# Designing an antibody Fv against UPF0237 protein GT601_13760

The target was UPF0237 protein GT601_13760 from Acidaminobacter sp.

Target sequence: MGAIQLKAVITVLGKDRPGIIAKIATALYEREVNIDDISQTIMQGLFTMVMIVDLGKLNTNIEELQAKMQEVENELGMQIRVKREEVFTAMHQI

Starting Fv, numbered sequentially along each chain: VH: QVQLLESGGKLVKPGGSLRLSCAASGFNFSSSYMIWIRQAPGKGLEWISYINPDGDEKIYADSLMGRFTISRDNAKNSLYLQMNSLRTEDTAVYYCARYQFTIDKETGQIEPYMHWGQGTLVTVSS VL: DIVMTQSPLSLPVTPGEPASISCRSSQSGPFLLLHFLLEWYLQKPGQSPQLLIYLGSNRASGVPDRFSGSGSGTDFTLKISRVEAEDAGVYYCMQLHNSRITFGGGTKVEIK

Here is the predicted structure of the unmutated complex.
């Protein structure tokens, strides 16, 4: 039986500044959220980052995580969005 | 206010070289991200190259195979494209453009902004 | 470089009818999640291209609400709910990736 994975995509856009990754990663660490993959670049002066995170051991709930990301968004002046992602696993294939 | 004026386009023979210029005004050129885009007659848009404000990051479309060089002179508010080993398929209108993101100070909304020049025609023909 | 494939190449539309234009990215792997860096442009005859949609689905300032953008994975769609005569021109999708820009091949919308 293929595993049902609780994954989310976190997108971060905004003006490049110190501490962006550190603040987000700390919030995730405190909630026992594993970062499975990061893609980060600075394009045309815009910091862009996409994180794939594993919510399987989240020690709170998705609403609290989203509220925390809203706090980080406001603190940093960034656009941060948390989107639940359907996991495409071997159980979807013949 | 924002103005981008390309110049230097002309008829050249295959294998030749040509330098295009783009004069910028109405914005802070030295802090701006600049690109070149071309459009062959009756064809679509093709991105050519990118340069950051300091001029130390330059990226090119793979199709150019190292034949073109982007540069800038911030003291003269000017962007350049040096084109070497020209081929007939390089015939196009060449646009310089400013492409970067803005953040609305009141709403925090992020929006891309692209401002185009008028274009300069390069014709590569025997 | 990635390739952006648009379809159809030509789209004749009767005024008042809906229109749909698709764009597919050759991008693969983890970059599939960067679809929000997708833009749609309209180039009217004799004009520079104008921005319609950015970040996949946001309408640019001044763009009518009959234009909408959507996408999933590598597949993106621009929809016009009711085409007007002023919508004629060539539509391009564009993706920004690793500071590179790729345009789709274009879709010519003709009013018939």

Every structure and effect described here came from a prediction model, and no binding was measured.

## Around target Gln44 and Leu46

Mutant 1 combined heavy-chain Y33H with light-chain I101M, and predicted binding was reduced relative to the starting baseline. Tyr33 had rested against target Gln44 and Gly45, while Ile101 only grazed Gln44. The mutant could not be placed reliably, perhaps because histidine offers a smaller, more polar packing surface.

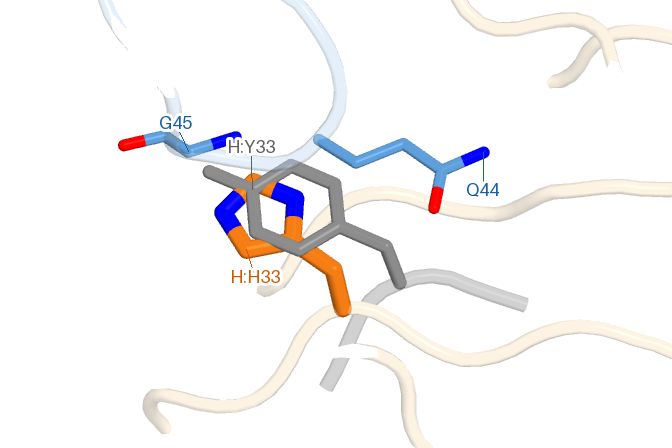
Heavy-chain Y33H beside target Gln44 and Gly45, with the old side chain gray, the new one orange and target residues blue. In every panel, a dashed line is a polar contact in that particular model; the description keeps to bonds found in a majority of the models.

With heavy-chain Y99M and I110D and light-chain L37N, mutant 2 was far inferior by the score. Tyr99 had contacted target Gln44, Ile110 had covered Leu13 and Leu46, and Leu37 had met Met43. No dependable pose emerged. Putting charged and polar groups against hydrophobic side chains probably cost hydration without offering hydrogen bonds in return.

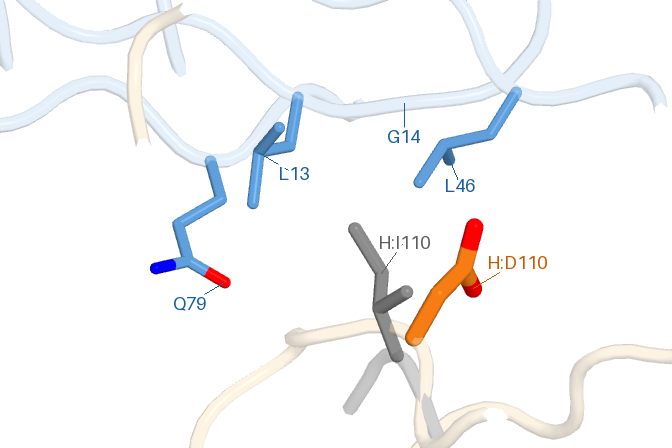
Heavy-chain I110D, laid onto the baseline pose, near target Leu13 and Leu46.

## CDR-H3, CDR-L1 and the target's strands

Mutant 3 carried heavy-chain G108K and P112I and light-chain P30I, and the modelled interface improved. None of the original residues had made steady contact. In a shifted pose, Lys108 lay along target Glu73, Gly77, Met78 and Gln79, hydrogen-bonding to Asn74 and, through backbone, to Gln79. Ile30 covered target Asp37, Ile38, Ser39, Val50 and Ile52, whereas Ile112 only brushed Leu46. The two new patches probably explained the gain, and all three changes entered the baseline.

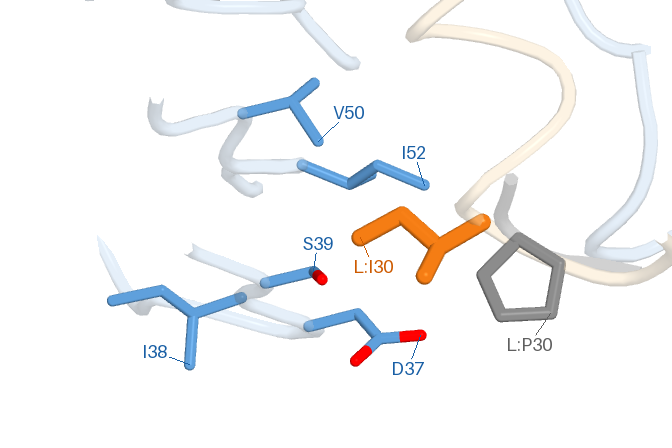
Light-chain P30I with target Asp37, Ile38, Ser39, Val50 and Ile52.

Heavy-chain F101Q and light-chain I30R, in mutant 4, were predicted to be strongly deleterious. Phe101 had spanned target Gly14, Lys15, Gly45 and Leu46, where the exposed backbone of glycine can accommodate a flat ring. Replacing both that ring and Ile30 with flexible polar side chains left the pose uncertain.

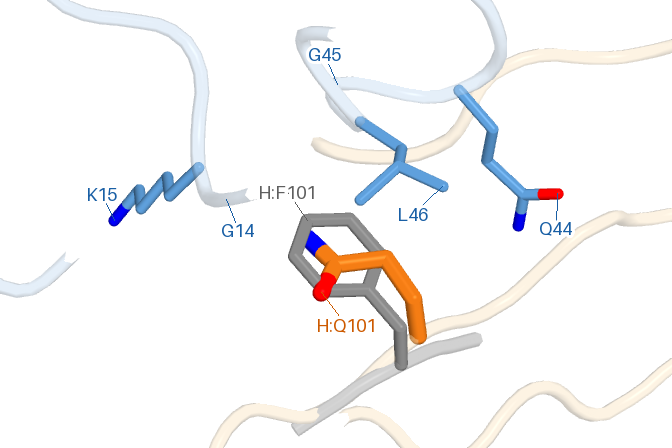
Heavy-chain F101Q among target Gly14, Lys15, Gly45 and Leu46.

Mutant 5 paired heavy-chain I110L with light-chain I30V and scored below the baseline. Leu110 met target Leu46 in place of Leu13. Val30, just one carbon smaller than isoleucine, kept no steady contact, suggesting that this site needed reach as well as hydrophobicity.

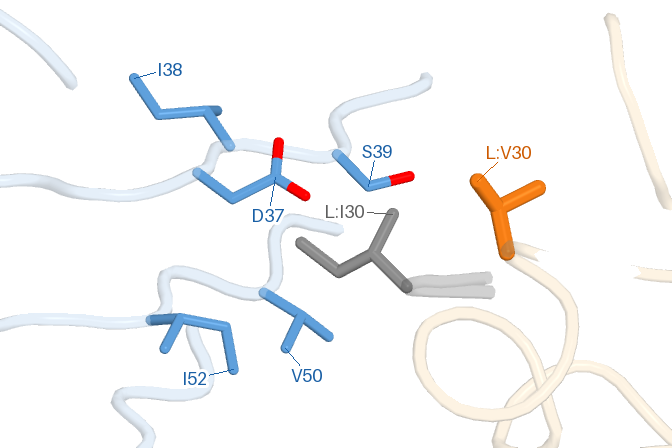
Light-chain I30V opposite target Asp37, Ile38, Ser39, Val50 and Ile52.

For mutant 6, heavy-chain Y99S with light-chain F36I, predicted binding was improved. Tyr99 had only leaned on target Gln44, but Ser99 also hydrogen-bonded to it, plausibly because a short hydroxyl side chain could meet the amide directly. Ile36 retained target Thr11 and released Leu13, while light-chain Leu33 gained Ser39 and Leu37 gained Thr41. Both changes joined the baseline.

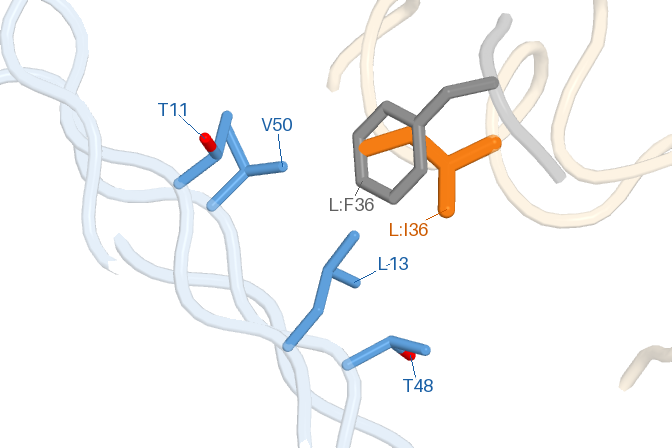
Light-chain F36I near target Thr11, Leu13, Thr48 and Val50.

## The heavy-chain loops and their light-chain neighbours

The modelled interface deteriorated sharply in mutant 7, which carried heavy-chain Y33R and K108A. Arg33 hydrogen-bonded to the backbone of target Gln44 but no longer covered Gly45. Ala108 kept only Glu73, losing the hydrogen bonds to Asn74 and Gln79, and the pose moved. Alanine was presumably too short to span this surface.

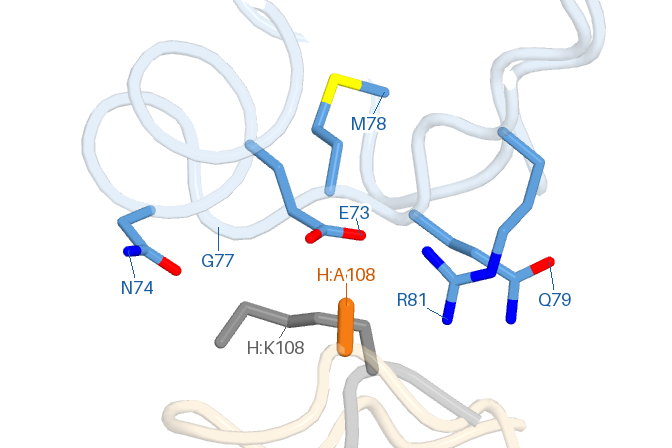
Heavy-chain K108A beside target Glu73, Asn74, Gly77, Met78 and Gln79.

Mutant 8 brought together heavy-chain F101L and light-chain I30A and I101A, and was markedly inferior by the score. As the pose shifted, Leu101 left target Gly14, Lys15 and Gly45 for Met43 and Gln44, keeping Leu46 and forming a backbone hydrogen bond with Gln44. Ala30 barely reached the target, and Ala101 lost its faint contact. The smaller side chains apparently gave up more than the new bond supplied.

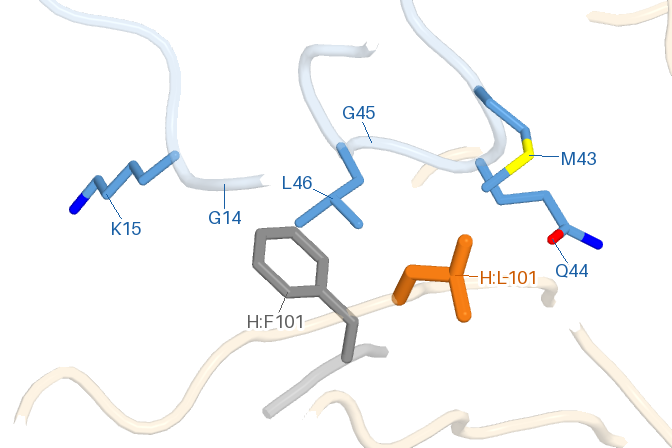
Heavy-chain F101L with target Gly14, Lys15, Met43, Gln44, Gly45 and Leu46.

Heavy-chain Y33T and light-chain L33S, in mutant 9, greatly reduced predicted binding. Thr33 stayed against target Gln44 and hydrogen-bonded to the Gly45 backbone. Ser33 lost leucine's packing on target Ser39 and Val50 and merely skimmed Val9. Again, an added hydrogen bond did not appear to offset lost packing.

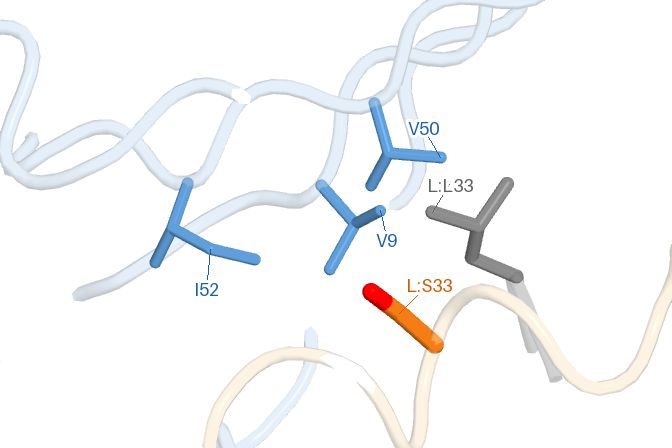
Light-chain L33S near target Val9, Val50 and Ile52, with the old binder laid onto the new pose.

Mutant 10, with heavy-chain Q109W and I110V and light-chain L55F, was predicted to be neutral and was not carried forward. Trp109 remained peripheral, like the glutamine before it. Val110 preserved contact with target Leu13 and Leu46, and Phe55 pressed more fully on both than leucine had. This hydrophobic patch seemed to tolerate modest differences in size.

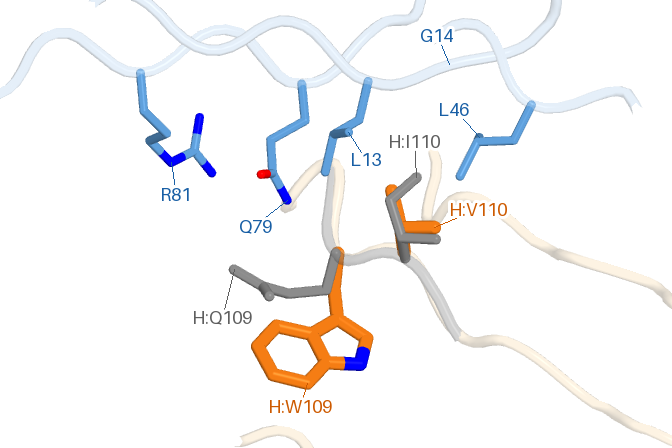
Heavy-chain I110V and Q109W near target Leu13, Leu46, Gln79 and Arg81.

Mutant 11 combined heavy-chain Y33N and F101L and fell far below the baseline by the score. Both aromatic rings flanking target Gly45 were gone, and no reliable pose was found. Their broad faces may have helped to locate the Fv on this loop.

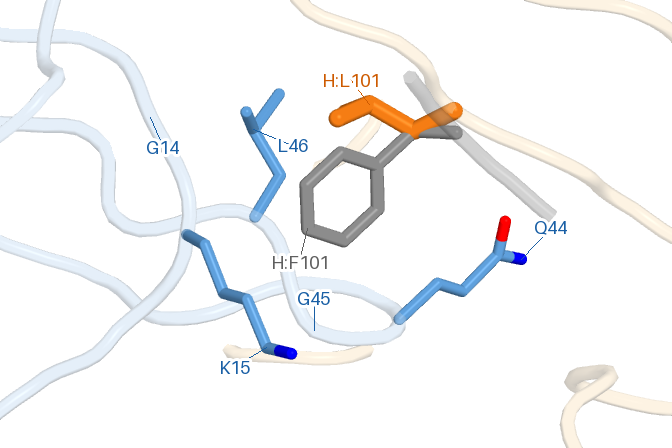
Heavy-chain F101L beside target Gly14, Lys15, Gly45 and Leu46.

In mutant 12, heavy-chain K108L and light-chain L96D were predicted to be deleterious. Leu108 retained target Glu73, Gly77 and the backbone bond to Gln79, but lost Met78 and the Asn74 bond. Asp96 kept leucine's contact with Met43 and added a hydrogen bond to Gln44. The absence of lysine's polar tip, or a new charge beside methionine, could have been responsible.

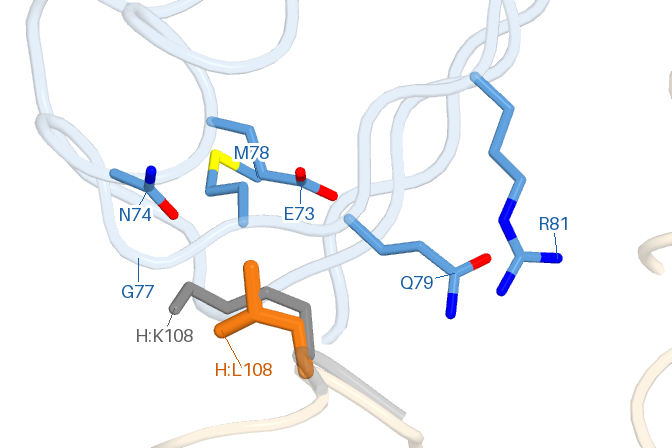
Heavy-chain K108L near target Glu73, Asn74, Gly77, Met78 and Gln79.

Predicted binding was reduced for mutant 13, heavy-chain F101T with light-chain L37T. Of phenylalanine's partners, Thr101 held only target Leu46, while Thr37 kept Met43 but lost Thr41. Threonine was probably too short to cover these surfaces.

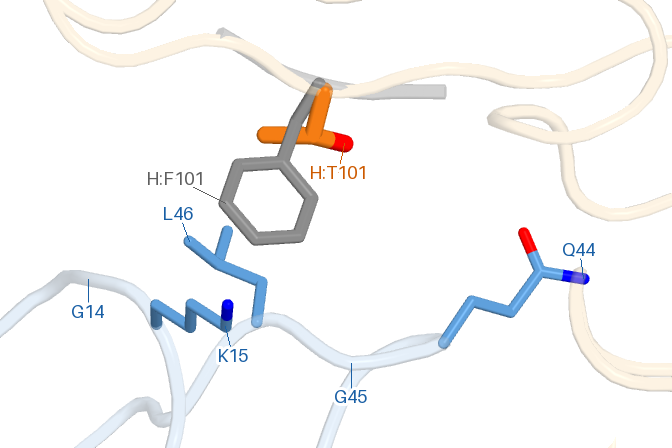
Heavy-chain F101T with target Gly14, Lys15, Gly45 and Leu46.

## The rim of the interface and the Met43 strand

Mutant 14 carried heavy-chain I35H and T107N and light-chain I101L, and the modelled interface deteriorated severely. His35 hydrogen-bonded to target Gln44, which both isoleucines had only grazed, while Leu101 stayed marginal. The pose shifted: Asn107 lacked threonine's backbone bond to target Arg81, and heavy-chain Lys108 slipped off Gly77 and Met78. Accommodating histidine may have disturbed these distant contacts.

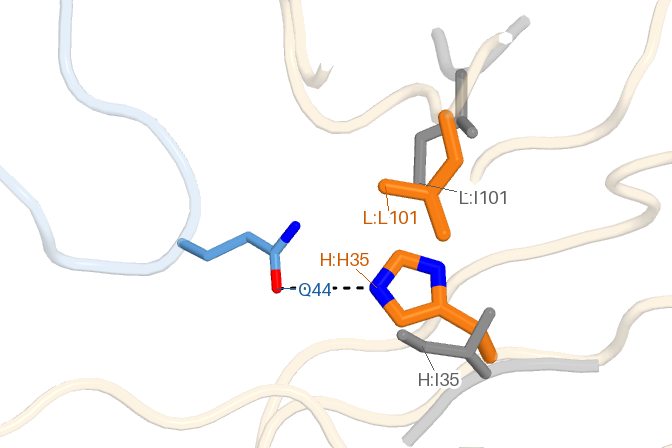
Heavy-chain I35H and light-chain I101L around target Gln44, with the old binder laid onto the new pose.

Mutant 15 paired heavy-chain T107N with light-chain H35F and was superior by the score. Here Asn107 preserved the backbone bond to target Arg81, so asparagine alone was unlikely to have caused the preceding loss. Phe35 just reached target His92, where histidine had made no steady contact. These small differences did not explain the gain. Both changes were kept in the baseline.

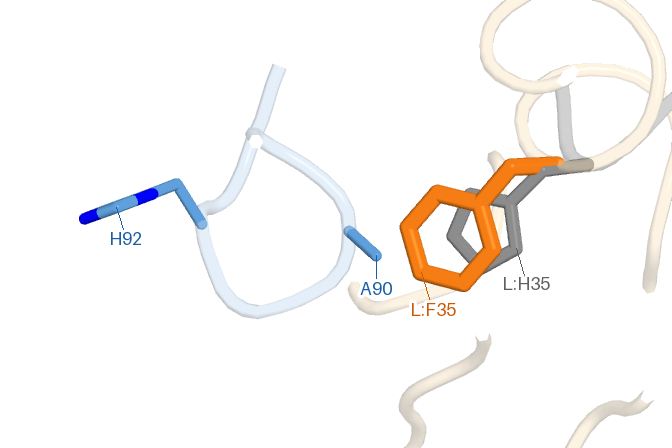
Light-chain H35F near target Ala90 and His92.

Heavy-chain S99A with light-chain F31W and F35Y, mutant 16, greatly reduced predicted binding and gave no trustworthy pose. Alanine removed the hydroxyl that had bonded to target Gln44. The two phenylalanines had only brushed target Phe88 and His92, but their larger replacements might also have disturbed CDR-L1.

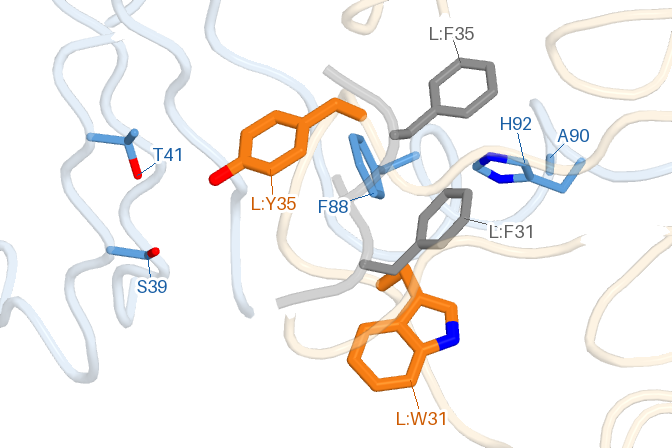
Light-chain F31W and F35Y near target Ser39, Thr41, Phe88 and His92.

Light-chain L37Y and L55W, in mutant 17, were predicted to be highly deleterious. Tyr37 added target Thr48 to leucine's Thr41 and Met43, and Trp55 added Leu46 to Leu13. Elsewhere, heavy-chain Tyr50 lost Gln44, heavy-chain Ile110 lost Leu46, and light-chain Ile30 lost Ser39. The bulky rings may have crowded out established contacts.

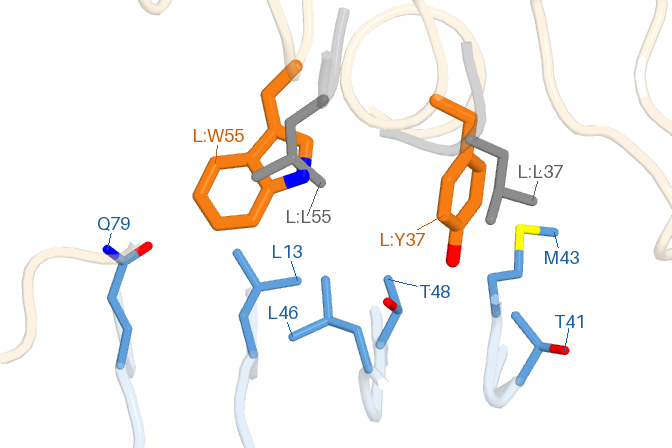
Light-chain L37Y and L55W among target Leu13, Thr41, Met43, Leu46 and Thr48.

## What the target favored

Mutant 15 was the best design overall, far superior to the start by the score and with a confidently predicted interface. It carried heavy-chain Y99S, T107N, G108K and P112I and light-chain P30I, H35F and F36I.

Final sequence: VH: QVQLLESGGKLVKPGGSLRLSCAASGFNFSSSYMIWIRQAPGKGLEWISYINPDGDEKIYADSLMGRFTISRDNAKNSLYLQMNSLRTEDTAVYYCARSQFTIDKENKQIEIYMHWGQGTLVTVSS VL: DIVMTQSPLSLPVTPGEPASISCRSSQSGIFLLLFILLEWYLQKPGQSPQLLIYLGSNRASGVPDRFSGSGSGTDFTLKISRVEAEDAGVYYCMQLHNSRITFGGGTKVEIK

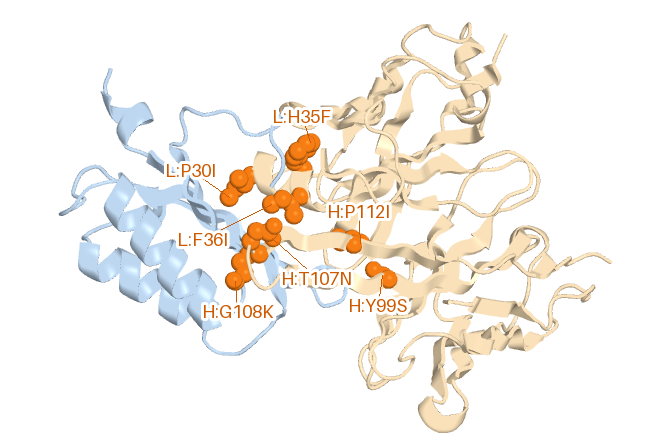
The final complex, with the target pale blue, the binder pale orange and side chains that differ from the start as orange spheres.

Because changes were always made together, individual preferences remain inferences. On the heavy chain, the predictions favored aromatic Tyr33 and Phe101 around the target's Gln44 and Gly45 loop, with a small hydroxyl at position 99 to bond with Gln44. They favored lysine at 108, long enough to lie across target Glu73 to Gln79 and bond to Asn74, beside a backbone bond from position 107 to Arg81. Position 110 suited isoleucine, or perhaps valine, against target Leu13 and Leu46.

On the light chain, they favored aliphatic side chains across the target's strands: Ile30 near Ile38, Val50 and Ile52, Leu33 on Ser39 and Val50, and Leu37 and Leu96 on Met43. They disfavored shortening these residues or making them polar, adding large rings at light-chain 37 and 55 together, and trading established packing for extra hydrogen bonds around target Gln44.